# Reading a binder interface on a Corynebacterium DNA polymerase

A methionine lies on a target helix beside the binder, its flexible, oily side chain surrounded by other nonpolar residues, with charged ones close by. It belongs to a DNA-directed DNA polymerase from Corynebacterium, and the sequence used here may be just one domain of that protein.

Target: MDLSLVDLAGLYRDALMLSTRAGVALTHPDFEGLAGEIATSVPAPRIVECVDAISRCREQLGQNVRPAVAMDAMVGRIRLASGVR

The binder is a 68-residue miniprotein with two helices joined by a loop.

Starting design: MSEEEAEEEKAELEAFKPRIKKEWPEILRRQIPDPEKFERINRELLKRFYRIAENIIEEIEEEAEAEQ

All structures and effects on binding described here come from a predictive model, and none has been measured in a laboratory. Each trial makes substitutions in the parent sequence, meaning the best design so far, and is judged against it. Substitutions are always in the binder.

## The binder's second helix

Problem: What does K37→R, early in the second helix, do to the starting design?

Solution: The variant is a poorer predicted binder. The lysine only grazes target E37 and T40, whereas arginine hydrogen bonds to T40. Binder W24, F49 and I56 also gain packing, so the contacts do not explain the decline.

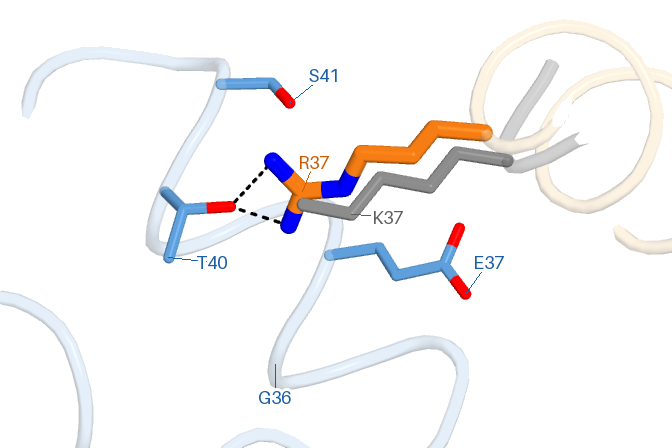
K37→R near target E37 and T40, with the old side chain in gray, the new one in orange and target residues in blue. Dashes in these pictures mark polar contacts in a single prediction; the text counts only contacts that most of the models share.

Problem: How does R40→E/A53→D, which adds acids to the second helix, fare?

Solution: It is a far poorer predicted binder, with no reliable placement on the target. Binder R40 forms a salt bridge with target E37, so reversing its charge plausibly turns attraction into repulsion. A53 has no consistent target contact, but an aspartate there could weaken the helix. Either substitution may be responsible.

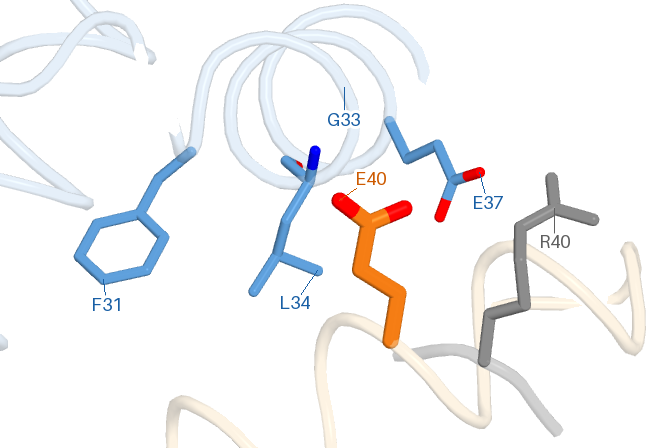
R40→E near target L34 and E37, with the variant overlaid on the parent's pose.

Problem: What follows from L45→A/R51→E, in the middle of that helix?

Solution: Predicted binding is about the same, and the parent sequence stays. Binder L45 brushes target L8, L11 and Y12, and alanine gives up those light contacts. E51 turns a glancing contact with target S4 into a hydrogen bond. Binder R48 also gains a salt bridge to target D7, and F49 packs against target L8. Gains and losses may cancel.

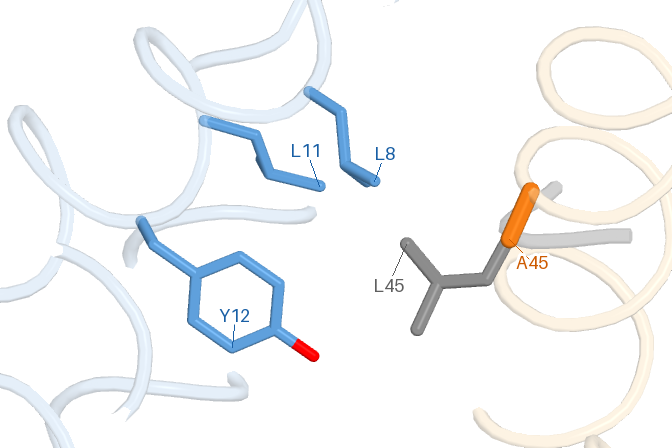
L45→A facing target L8, L11 and Y12.

Problem: What happens when N55→Q/I60→W enlarges side chains near the helix's end?

Solution: The result is a much poorer predicted binder that cannot be confidently positioned. In the parent, N55 hydrogen bonds to target S4 and I60 just reaches target P67. Glutamine might overshoot the serine, or tryptophan might be too bulky; the trial cannot separate these possibilities.

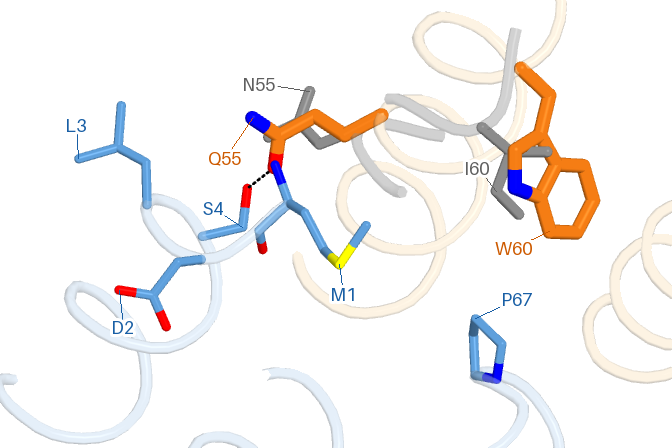
N55→Q/I60→W near target D2, S4 and P67.

## The first helix and the contact with target L34

Problem: Does Q31→L, at the end of the first helix, make a difference?

Solution: It is neither a better nor a poorer predicted binder, and is not kept. Leucine rests against target V42 and S82 just as glutamine does. This spot appears to accept a polar or nonpolar side chain of about this size.

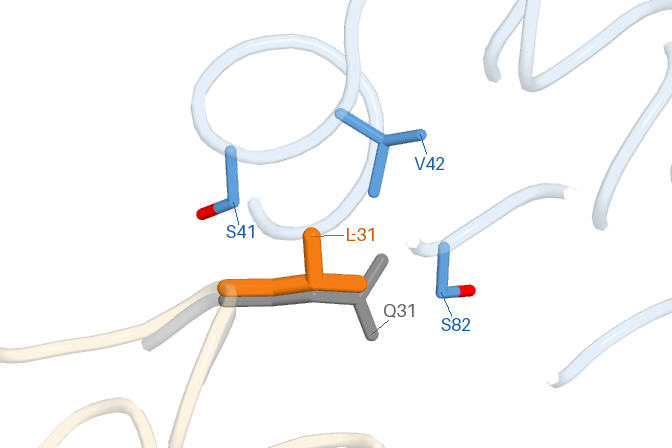
Q31→L beside target V42 and S82.

Problem: How does the first helix respond to L13→F/R30→K?

Solution: This pair makes a poorer predicted binder, whose position is uncertain. Binder L13 sits against target P67 and A68, where a rigid aromatic ring may fit badly. R30 lies on target V84, and lysine keeps its charge but lacks its broad, flat tip. Neither can be singled out.

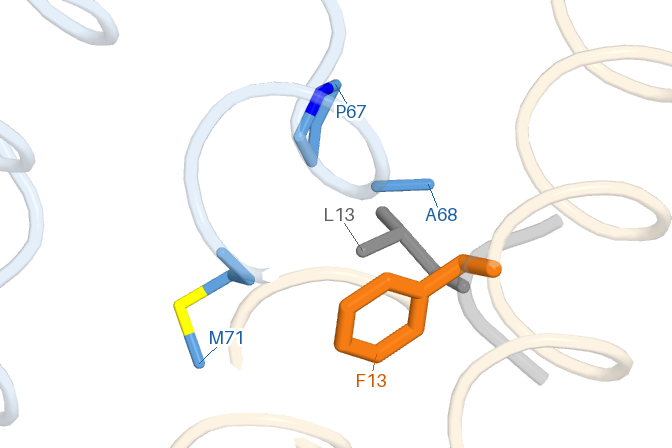
L13→F near target P67, A68 and M71.

Problem: What is the effect of shortening a second-helix acid with E44→D?

Solution: The variant is a poorer predicted binder and has no dependable pose. Binder E44 packs against target L34, probably through the nonpolar stem of its side chain. Aspartate has one less methylene, bringing its charge closer to the backbone, and is less suited to helices. Either effect could matter despite the unchanged charge.

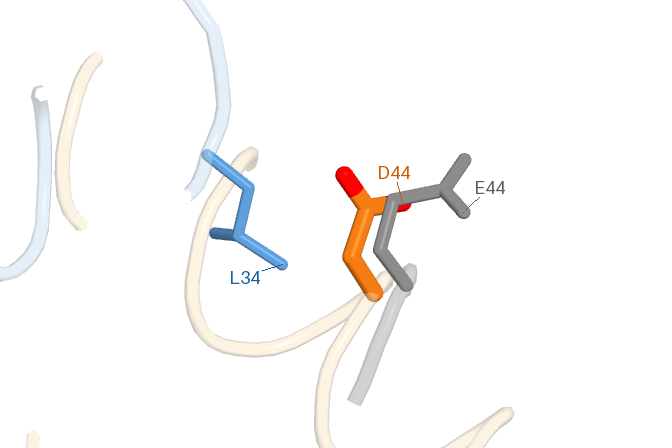
E44→D next to target L34.

## Along the nonpolar face

Problem: What comes of E26→N/I56→L, with a substitution in each helix?

Solution: A better predicted binder emerges and becomes the parent sequence. I56 packs against target P67, while L56 instead meets target L61 and M71, the methionine introduced above. N26 gives up the glutamate's faint contact with target V84. On the first helix, F16 gains target D72 and W24 gains V75 and R79, while I20 loses V75. Leucine branches farther from the backbone and may suit this patch, though its contribution is not isolated.

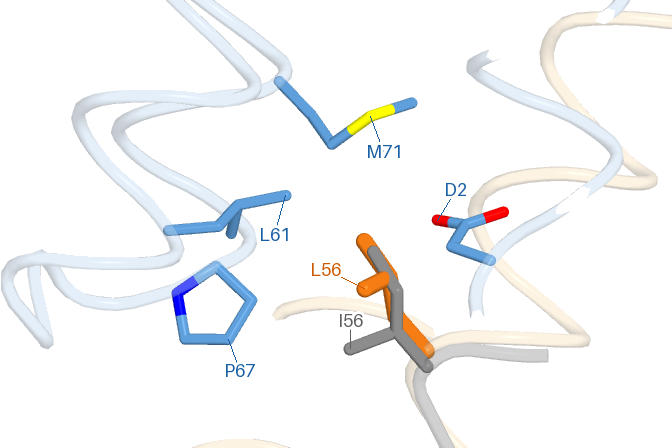
I56→L among target L61, P67 and M71.

Problem: How does L28→Y, late in the first helix, compare with this parent?

Solution: It is a far poorer predicted binder. Binder L28 packs against target S82, but with tyrosine the model finds no convincing arrangement of the complex. The space beside the serine may be too tight for a long ring with a polar tip.

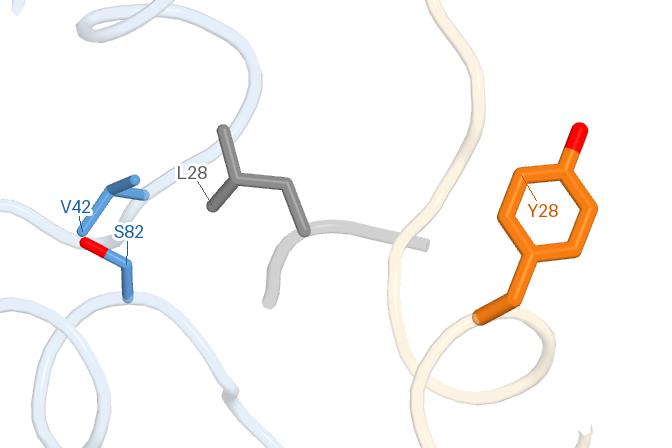
L28→Y near target V42 and S82, with the variant overlaid on the parent's pose.

Problem: What does trimming a second-helix side chain with I41→A do?

Solution: Predicted binding hardly changes, so the parent sequence stands. Isoleucine contacts target L34 and E37, and alanine keeps only L34. The binder shifts: Q31 gains a hydrogen bond to target Y12, and I20 and R30 gain packing, while E9, F16 and W24 lose some. The rearrangement may compensate for the smaller side chain.

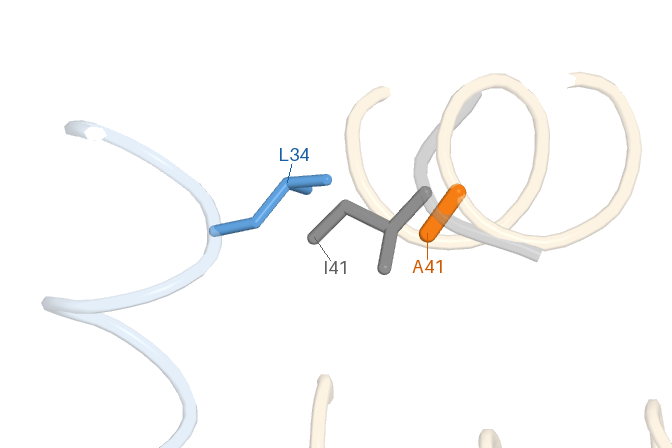
I41→A beside target L34, with the old binder overlaid on the new pose.

Problem: How does L45→K, a positive charge midway along the second helix, fare?

Solution: Lysine gives a much poorer predicted binder with no trustworthy pose. In this parent, L45 packs against target Y12, near several nonpolar side chains. Since alanine was tolerated here alongside R51→E, the likely difficulty is burying a long, charged group, more than losing the leucine.

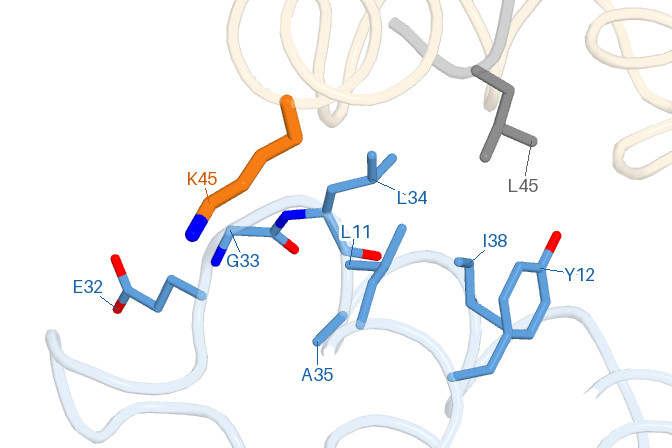
L45→K near target L11, Y12, L34 and I38, with the variant overlaid on the parent's pose.

Problem: What results from I27→E/F49→W, in the first and second helices respectively?

Solution: The pair is a far poorer predicted binder. E27 lies against target R79 as isoleucine does, without forming a salt bridge. W49 keeps the phenylalanine's contacts with target L8, M74, V75 and I78 and adds M71, which binder A53 also reaches. However, binder L45 loses target Y12, I52 loses L8, and L56 loses M71. The larger ring may displace its neighbors, though E27 could share the blame.

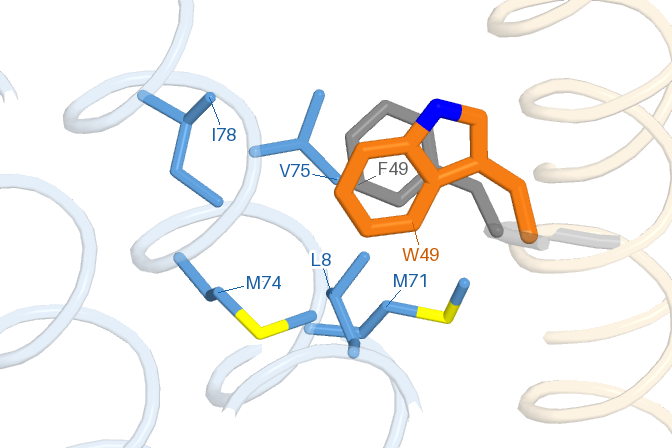
F49→W among target L8, M71, M74, V75 and I78.

## Beside the target's N-terminus

Problem: How does I52→S/E59→Y, in the later part of the second helix, perform?

Solution: It is a poorer predicted binder. I52 nestles against target S4, L5, L8 and M71, whereas small, polar serine loses L8 and only skims the others. E59 hydrogen bonds to the backbone of target D2, despite their like charges; tyrosine loses that bond and merely brushes target M1. Binder F16 and W24 also lose packing, although I20 regains some. Either substitution could account for the decline.

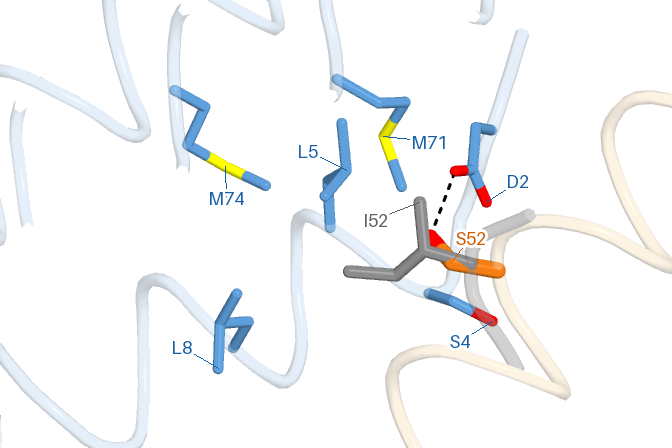
I52→S near target S4, L5, L8 and M71.

Problem: What about the more conservative I52→V/E59→D?

Solution: This too is a poorer predicted binder. Valine retains target S4, L5 and M71 but falls short of L8. Aspartate packs against target M1 without the backbone bond to D2. Binder A53 gains target M71 as L56 loses it. Both trials suggest that reach matters here, without showing at which position.

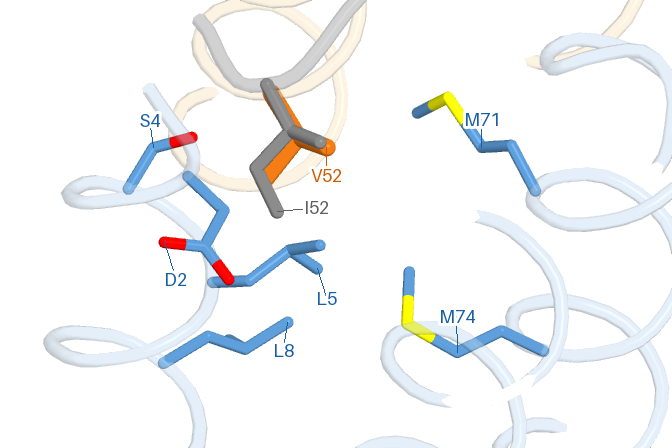
I52→V near target S4, L5, L8 and M71.

## The binder's loop and its flanking helices

Problem: What does exchanging leucine for its isomer, L45→I, do in the second helix?

Solution: The variant is a better predicted binder and takes over as the parent sequence. Isoleucine still packs against target Y12, so the contact changes lie elsewhere. Binder I20 gains target V75, I32 gains V42 and I41 gains I38, while E9, F16 and W24 each lose some packing. Branching nearer the backbone may seat the loop region more snugly while keeping this position uncharged.

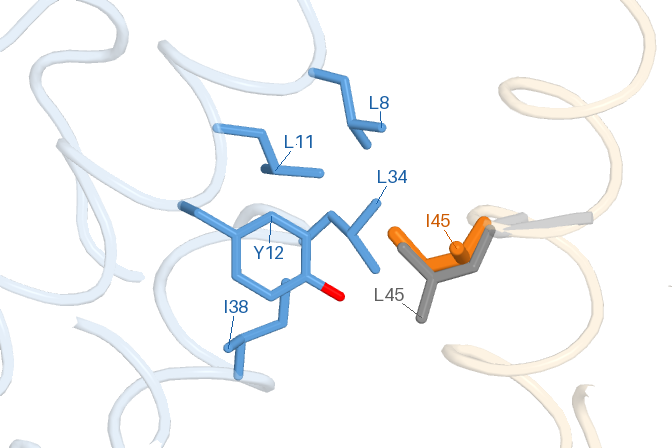
L45→I among target L8, L11, Y12, L34 and I38.

Problem: What is the effect of F38→M, shortly after the loop?

Solution: It yields a better predicted binder and is carried forward. Neither side chain makes lasting contact with the target, and binder K37 loses a hydrogen bond to target T40. The contacts do not account for the improvement; methionine may act through the binder's own packing.

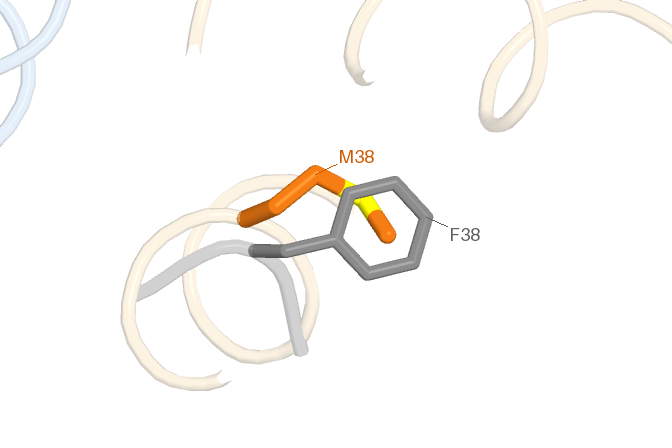
F38→M, with no target residue close enough to be drawn.

Problem: How does I20→F/P33→K, in the first helix and the loop, fare?

Solution: It is a much poorer predicted binder. F20 keeps the isoleucine's contact with target V75 and adds M71, while K33 loses the proline's light touch on target S41. Binder R30, I32 and I41 lose packing against target S82, V42 and I38, respectively. Removing proline may loosen the loop, or the new ring may push the binder out of position.

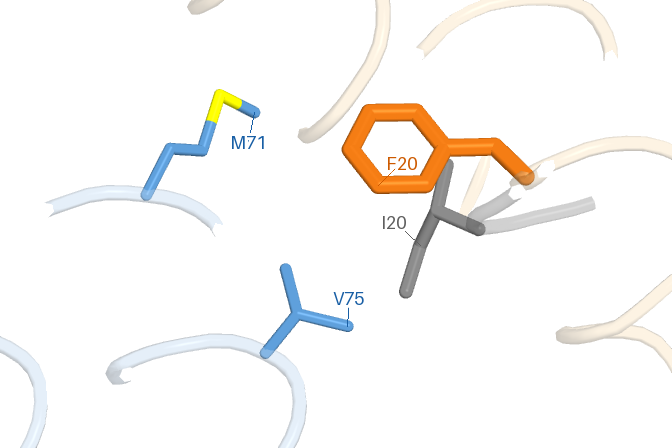
I20→F beside target M71 and V75.

## The whole interface

The best design carries E26→N/F38→M/L45→I/I56→L. It is a far better predicted binder than the starting design, and its interface is modelled with confidence.

Final design: MSEEEAEEEKAELEAFKPRIKKEWPNILRRQIPDPEKMERINREILKRFYRIAENLIEEIEEEAEAEQ

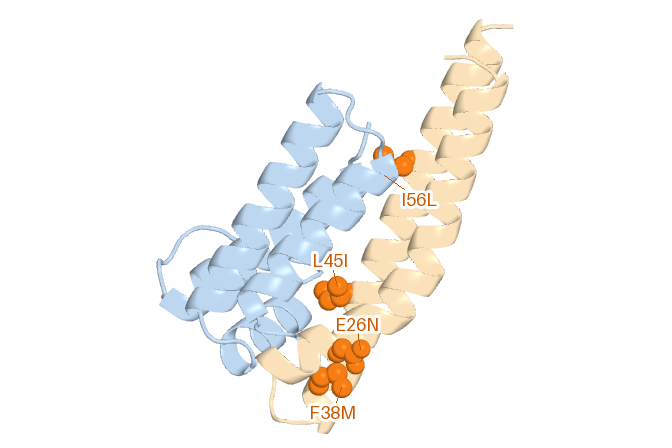
The final complex, with the target in pale blue, the binder in pale orange and side chains that differ from the start as orange spheres.

The predictions favor closely fitted nonpolar side chains around target M71. Binder F16, I52 and L56 contact that methionine, F49 covers target L8 and M74, and L13, I20 and W24 extend the packing over P67, V75 and I78. Against target Y12, binder position 45 does best with isoleucine. Methionine is preferred to phenylalanine at binder position 38, away from the target.

Around this core, the favored design pairs opposite charges: binder E8 and E12 with target R66, R19 with D72, E23 with R79, and R40 with E37. Binder N55 hydrogen bonds to target S4, E59 to the D2 backbone, and Q31 to S82. Binder positions 31 and 41 appear tolerant.

Among single substitutions, the predictions disfavor tyrosine at binder position 28, arginine at 37, aspartate at 44 and lysine at 45. Paired substitutions argue less directly against larger aromatics at 13, 20, 49 and 60, charge reversal at 40, shorter side chains at 52 and 59, and removing P33. Extra contacts alone do not ensure stronger predicted binding, especially when neighboring residues lose theirs.